The target is the bacterial addiction module antitoxin RelB: MAVTFTVRYHSKVVADDIPALSPTWKERVRGAVESKLTLTPENYGKPLRQSLHGYRKLRVGDYRVVFRIERETVYVLAILHRSVVYKKAEERVKGKTF

The starting antibody Fv, with VH and VL each numbered sequentially: VH: QVQLLQGGAGLLKPSETLSLTCAVYGGSVSDFEFSWIRQPPGKGLEWIGEIEVGEEPTYNPSLESRISISVDTSKNQVFLRVRFVTAADTAVYFCSGLLLGITSNEYFVIWGQGTMVTVSS VL: DIVMTQSPLSLPVTPGEPASISCRSSQSLKLSGGDNFVVWYLQKPGQAPHLLIYLASDRSSGVPGRFSGSGSGTDFTLKISRVEVEDVGVYYCMQSLRSPYTFGQGTKLEIK

Modelled complex:
Amino acid sequence: MAVTFTVRYHSKVVADDIPALSPTWKERVRGAVESKLTLTPENYGKPLRQSLHGYRKLRVGDYRVVFRIERETVYVLAILHRSVVYKKAEERVKGKTF
Amino acid sequence: QVQLLQGGAGLLKPSETLSLTCAVYGGSVSDFEFSWIRQPPGKGLEWIGEIEVGEEPTYNPSLESRISISVDTSKNQVFLRVRFVTAADTAVYFCSGLLLGITSNEYFVIWGQGTMVTVSS
Amino acid sequence: DIVMTQSPLSLPVTPGEPASISCRSSQSLKLSGGDNFVVWYLQKPGQAPHLLIYLASDRSSGVPGRFSGSGSGTDFTLKISRVEVEDVGVYYCMQSLRSPYTFGQGTKLEIK
């Protein structure tokens, strides 16, 4: 029986990223997080490198969910369009606002 | 320098399967998101689809039923297959790669040289 | 699908003159974060396309400063301040907001 993981969001994900999503994209992202990251997050997402080392990313259509796993918690750093996600995620890591 | 070198068959008969390869040199397929794009002679560009290692591909709905895109990490290659080709599939086919998870302030795209595919009428 | 419409489709230019290419989208390419998801490519004769501009206005590394992109929402422009002979080719805009990603028809720039 797999352990259920708690999901926590970076302050900018709550303040900026989620409000910027359309209702349809909010539902798709929520569905992906619930079905993949709360159950077996280590089976999903590709490891990131360099300044984002320790983070992984999950593809949801044109969007990416950047996250890391610590113990039984998934920390979501960014939910952004594929074209801007890595630059903005790097800025957030340097900002230390978890 | 990362380079994309393309290979595969150039002349096909109707109903055959088109198979193309895109080999990555100087880098890893794991570091890029790959797209296939085609260009009929004398015409513009059409996006076919994309793939990233460990993810399901995304296809242009107009071609979705006939195409498959895959990646093989052991060969460091990306593949395109188009089933049931017709004369309308005659084009130069390109693969392109968008660098993923790089350091900030960089947007990096590379293209293969293109492969001319002709489907006889 | 988002339709991208370029004008002009043919652009003869004398070297040293400026050039301007317009691209319009059937839907806004601007997200609430302010970014506009437009890419400009140049395809020189016999070559694959290569990247000039991304996010509507950001120049790719190695692209000469005479190239600039601008615009927002549905209207975008690529400008060349002083055309050089090596700038000959076909220019494409592309929307990168939503799959299927789509290109304009192309603008053929040639020396008159």

All structures and binding outcomes here are computed, and none has been checked by experiment.

## Mutant 1

What happens when the starting design receives VH Glu50Arg and VL Leu55Asp?

The pair is expected to reduce affinity and is dropped. VH Glu50 originally forms salt bridges with target Arg59 and Arg82, while VL Leu55 rests against target Val84. The mutant has no reliable pose, but charge repulsion and lost hydrophobic contact are both plausible causes.

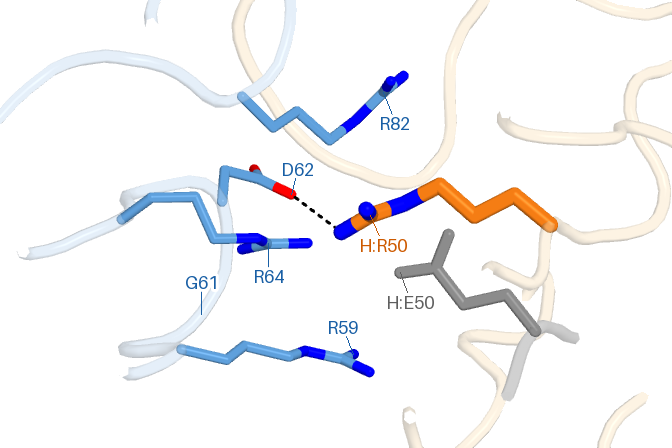
VH Glu50Arg near target Arg59, Asp62 and Arg82, with the old side chain gray, the new one orange and target residues blue. The close-ups each come from a single predicted structure, whose polar contacts are dashed; some don't hold up in repeat predictions, and the text doesn't count them.

## Mutant 2

How do VH Tyr107Ile and VL Arg98Asn fare?

They are predicted to stabilize the complex, and this becomes the working design. VH Ile107 gives up tyrosine's faint contact with target Ser83, and VL residue 98 stays peripheral. The gains lie elsewhere: VH Glu33 pairs with target Arg59, and the VL Ser99 backbone hydrogen-bonds to target Asp62. Contacts with target Tyr86 and Glu90 are lost, however, so the explanation is incomplete.

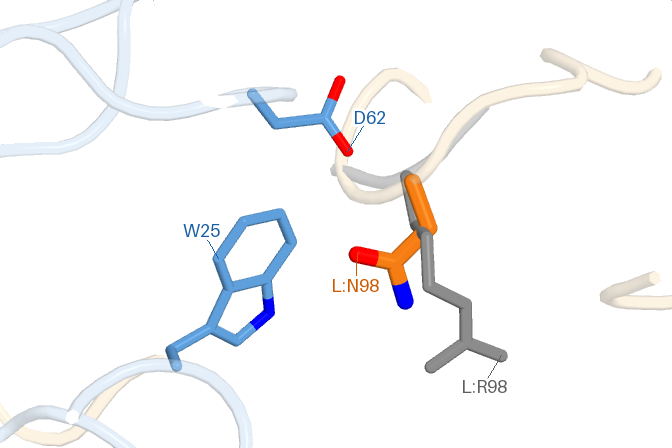
VL Arg98Asn with target Trp25 and Asp62.

## Mutant 3

What follows from VH Leu100Ile, VH Glu106Asp and VL Ser99Thr?

This combination is computed to be unfavorable. VH Ile100 sits more closely against target Lys46 and Tyr86 than leucine does, and VH residue 106 still makes no lasting contact. But VL Thr99 loses the backbone hydrogen bond to target Asp62, and VH Glu33 separates from target Arg59, which may outweigh the added packing.

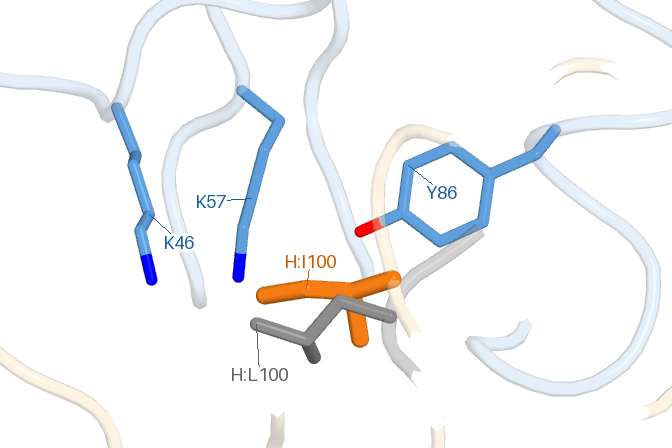
VH Leu100Ile with target Lys46, Lys57 and Tyr86.

## Mutant 4

What do VH Thr58Asp and VH Gly101Ile do?

They are predicted to destabilize the complex, leaving no dependable pose. In the working design, VH Thr58 hydrogen-bonds to target Arg59, and VH Gly101 grazes target Leu48 and Tyr86. Aspartate could in principle pair with arginine, so crowding by isoleucine is a reasonable suspicion.

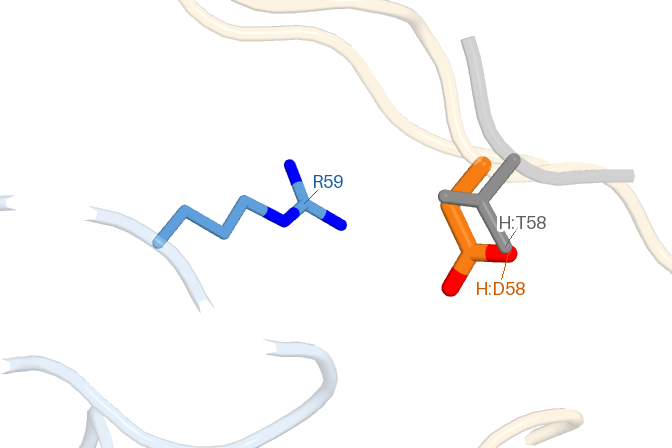
VH Thr58Asp beside target Arg59.

## Mutant 5

How does the complex respond to VH Gly101Arg, VL Leu31Phe and VL Ser96Asp?

The three are expected to reduce affinity sharply. Beforehand, VL Leu31 lies against target His81, to which the VL Ser96 backbone hydrogen-bonds. The new pose is too uncertain to read, though bulk at VH 101 or VL 31 could disturb the fit.

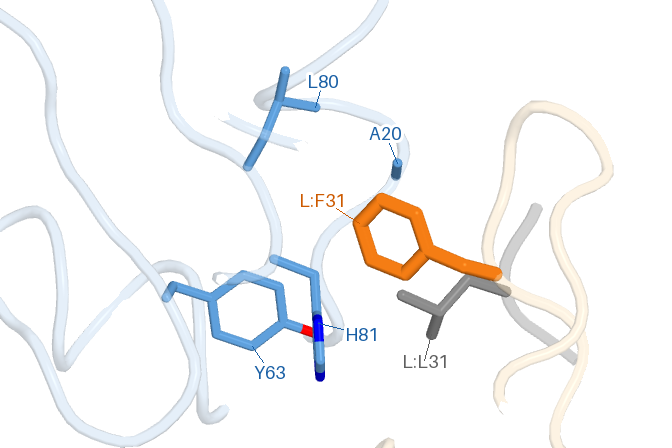
VL Leu31Phe with target Ala20, Tyr63, Leu80 and His81.

## Mutant 6

What is the effect of VH Glu33Tyr with VH Glu50Asp?

The pair is predicted to be damaging. Both glutamates form salt bridges with target Arg59 and Arg82 in the working design. Tyrosine removes a charge and aspartate shortens the reach, which may explain why no convincing pose emerges.

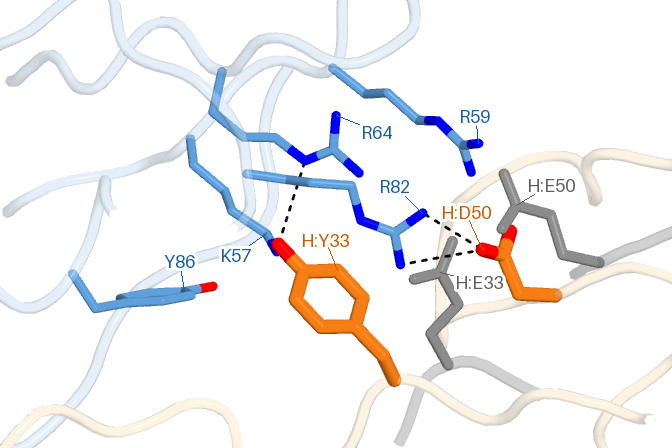
VH Glu33Tyr and Glu50Asp with target Lys57, Arg59, Arg64, Arg82 and Tyr86.

## Mutant 7

What comes of VH Ser104Thr, VL Ser32His and VL Asp35Tyr?

These replacements are expected to enhance affinity and are carried forward. VL Ser32 touches target Ala20, whereas histidine nestles against target Leu80 and His81 and hydrogen-bonds to the latter's backbone. VL Tyr35 trades a salt bridge with target Lys88 for packing against that lysine and Val84. VL Leu31 also reaches target Tyr63, while VH Thr104 only brushes target Glu90. Broader packing by the rings probably helps.

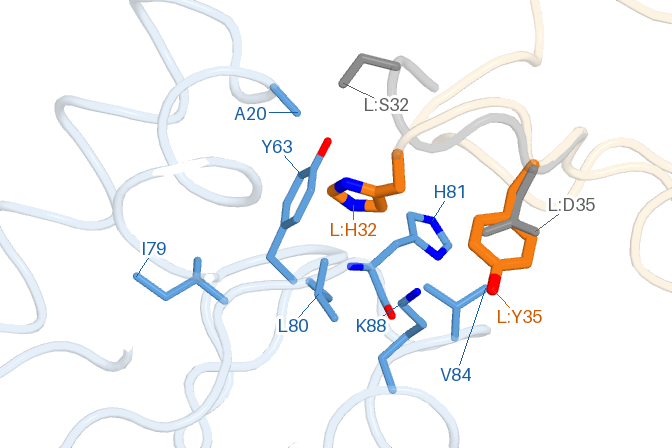
VL Ser32His and Asp35Tyr near target Leu80, His81, Val84 and Lys88, with the old binder laid onto the new pose.

## Mutant 8

How do VH Glu55Gly and VL Ser96Thr compare with the working design?

They are computed to be unfavorable. Glycine removes the side chain resting on target Arg59, and VH Glu52 loses its salt bridge to target Lys46. VL Thr96 retains the backbone hydrogen bond to target His81, so the VH change looks the likelier cause.

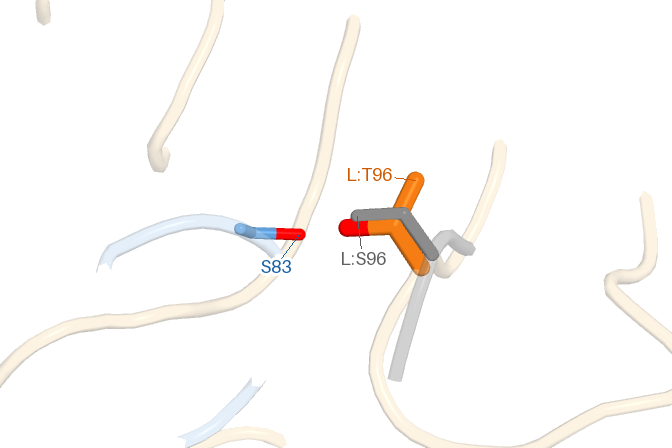
VL Ser96Thr beside target Ser83.

## Mutant 9

What results from VH Glu52Asp and VL Tyr101His?

Together they are predicted to destabilize the complex. VH Asp52 preserves the salt bridges to target Lys46 and Lys57. VL His101 still hydrogen-bonds to target Asp62, but lacks tyrosine's packing and hydrogen bond with target Arg82. That loss may matter, as may VH Glu50 approaching the similarly charged target Asp62.

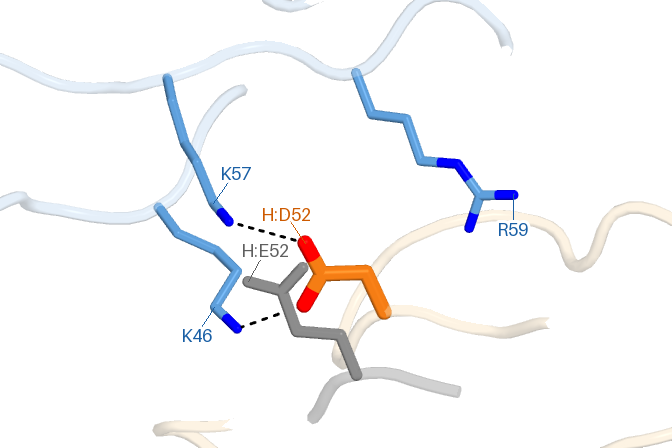
VH Glu52Asp with target Lys46, Lys57 and Arg59.

## Mutant 10

What happens with VH Leu100Val and VH Thr103Gly?

This mutant is predicted to be advantageous and becomes the working design. Glycine surrenders threonine's packing against target Leu52, Tyr86 and Glu90, and its hydrogen bond to Glu90. In exchange, VH Val100 lies against target Tyr86, where leucine only skims target Lys46. The backbones of VH Val100 and Gly101 now hydrogen-bond to target Arg49, and VH Asp31 and Ile102 close against it. Smaller residues may let CDR-H3 settle along this target loop.

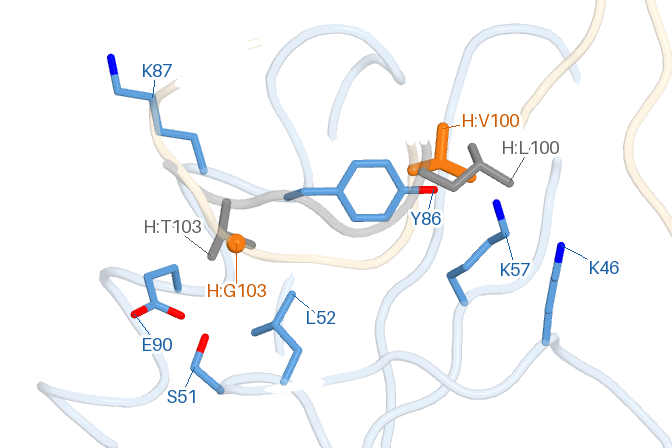
VH Leu100Val and Thr103Gly with target Lys46, Leu52, Tyr86 and Glu90.

## Mutant 11

How does the design fare with VH Leu98Arg and VL Ser96Asp?

The pair is computed to be favorable and is kept. VL Asp96 maintains the backbone hydrogen bond to target His81 and adds a hydrogen bond to target Ser83. VH Arg98 replaces a leucine without lasting target contact and puts positive charge near target Arg82, so the contacts point more to the aspartate. Its presence in mutant 5 shows why a group's outcome cannot be assigned to each member.

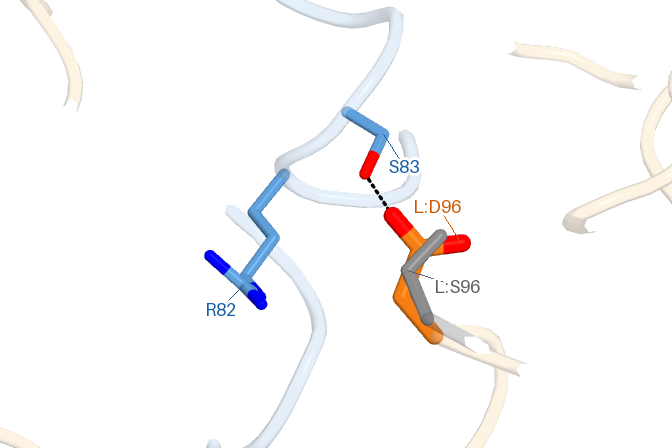
VL Ser96Asp with target Arg82 and Ser83.

## Mutant 12

What do VH Asn105Gly and VL His32Asn bring?

They are predicted to be tolerated, with no clear gain, so the working design stands. VH residue 105 grazes target Lys87 either way. VL Asn32 leaves target Leu80 and His81 for Ala20, suggesting that histidine's contacts are not indispensable.

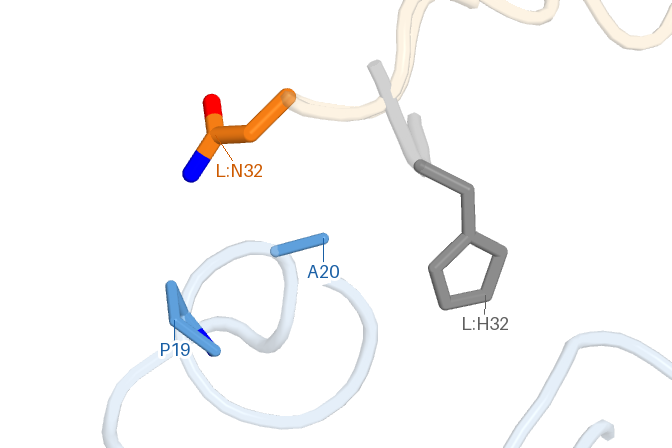
VL His32Asn near target Pro19 and Ala20, with the old binder laid onto the new pose.

## Mutant 13

What is the outcome of VH Val53Ala with VL Phe37Gly?

Affinity is expected to stay about the same, and neither is adopted. Glycine removes the ring's packing against target His81, Ser83 and Val84. Meanwhile, the VH Ala53 backbone hydrogen-bonds to target Lys46, which valine only brushes, and VH Glu52 pairs with target Arg59. These gains may compensate, though VH Thr58 and VL His32 also lose hydrogen bonds.

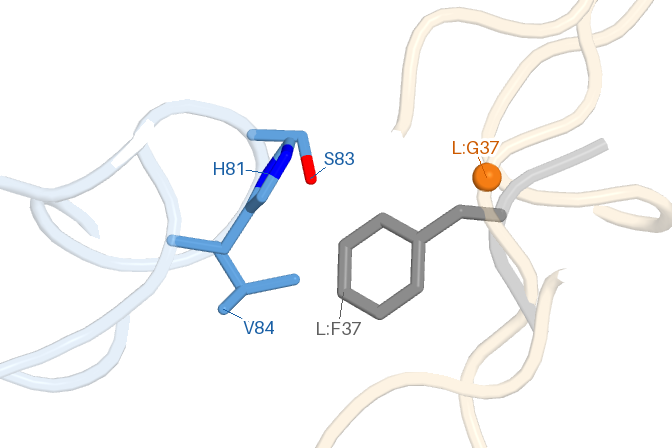
VL Phe37Gly with target His81, Ser83 and Val84.

## Mutant 14

How do VH Gly103Lys and VL Asn98Arg affect the complex?

They are predicted to destabilize it severely. VH Lys103 loses glycine's light contacts around target Leu52 and Tyr86, while target Arg49 loses its hydrogen bond with VH Val100 and packing with VH Asp31. VL residue 98 remains marginal beside target Asp62. A long, positive side chain near target Lys87 may displace CDR-H3.

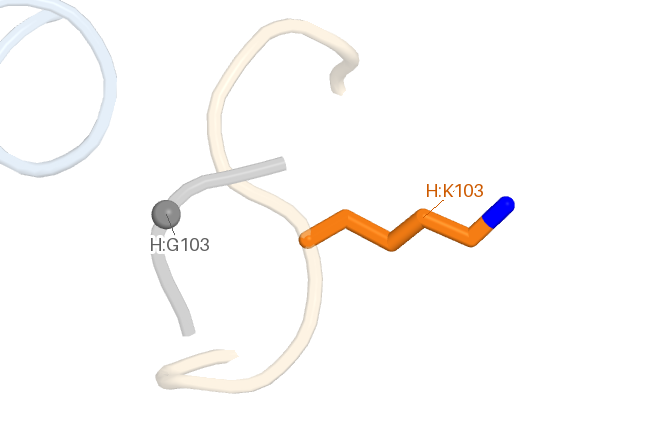
VH Gly103Lys, with the old binder laid onto the new pose and no target residue close enough to draw.

## Mutant 15

What follows from VH Gly101Thr and VL Leu31Val?

The pair is computed to be strongly unfavorable. VH Thr101 keeps its backbone hydrogen bond to target Arg49, but neighboring VH Val100 does not. The shorter VL Val31 loses leucine's snug fit against target Ala20, Tyr63 and His81, and VL His32 loses Leu80 packing and its His81 hydrogen bond. Either site could be responsible.

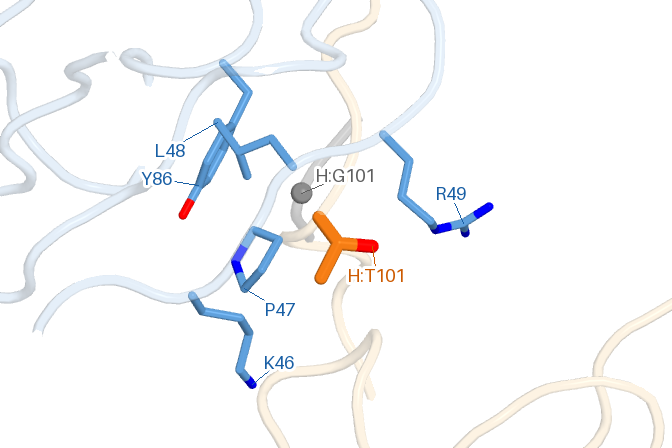
VH Gly101Thr with target Lys46, Pro47, Leu48, Arg49 and Tyr86.

## Mutant 16

What is the effect of VH Glu55Gln and VH Ile102Leu?

They are expected to reduce affinity. VH Gln55 still rests on target Arg59, though without a complementary charge. VH Leu102 keeps isoleucine's contact with target Gln50 but not Arg49, which also loses its backbone hydrogen bonds from VH Val100 and Gly101. Isoleucine's branching may help position this loop.

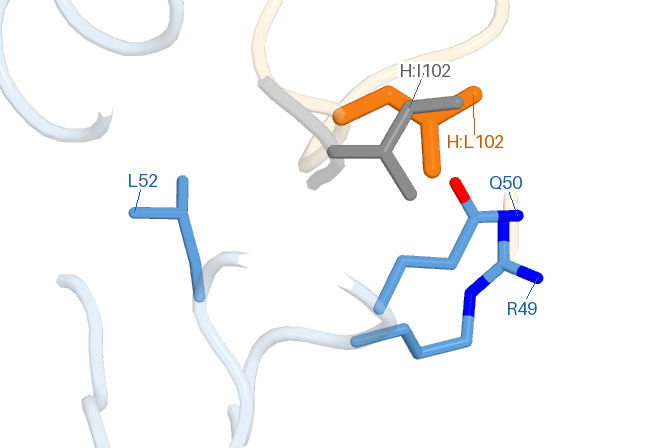
VH Ile102Leu with target Arg49, Gln50 and Leu52.

## What the target wants

The best design is mutant 11, which also carries the replacements from mutants 2, 7 and 10 and is predicted to bind far better than the start: VH: QVQLLQGGAGLLKPSETLSLTCAVYGGSVSDFEFSWIRQPPGKGLEWIGEIEVGEEPTYNPSLESRISISVDTSKNQVFLRVRFVTAADTAVYFCSGRLVGIGTNEIFVIWGQGTMVTVSS VL: DIVMTQSPLSLPVTPGEPASISCRSSQSLKLHGGYNFVVWYLQKPGQAPHLLIYLASDRSSGVPGRFSGSGSGTDFTLKISRVEVEDVGVYYCMQDLNSPYTFGQGTKLEIK

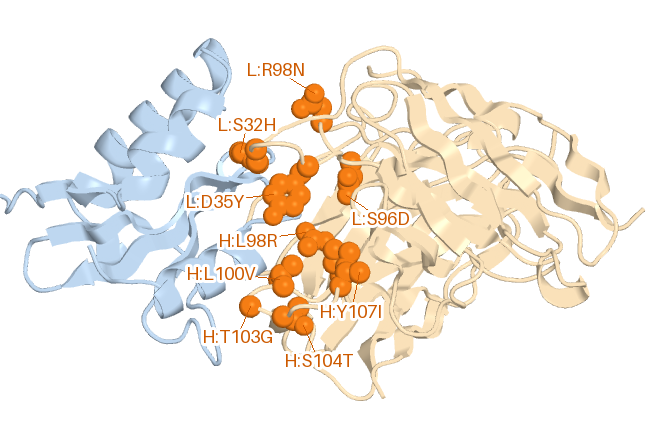
The final complex, with the target pale blue, the binder pale orange and side chains differing from the start as orange spheres.

The predictions favor acidic VH residues facing the target's basic surface: Asp31 at Arg49, Glu33 at Arg64 and Arg82, Glu50 at Arg59, and Glu52 at Lys46 and Lys57. They also favor a compact CDR-H3, with Val100, Gly101 and Ile102 along target Arg49 and glycine at VH 103.

In VL, the models prefer Leu31 against target Tyr63 and His81, Tyr35 against target Val84 and Lys88, Asp96 bonding to target His81 and Ser83, and Tyr101 spanning target Asp62 and Arg82. The rings at VL 32 and 37 appear more negotiable.

Because replacements always come in groups, individual effects remain inferences. The predictions argue against removing or reversing the acidic VH charges, enlarging VH Gly101 or Gly103, resizing VL Leu31, and loosening the backbone hydrogen bonds to target Arg49.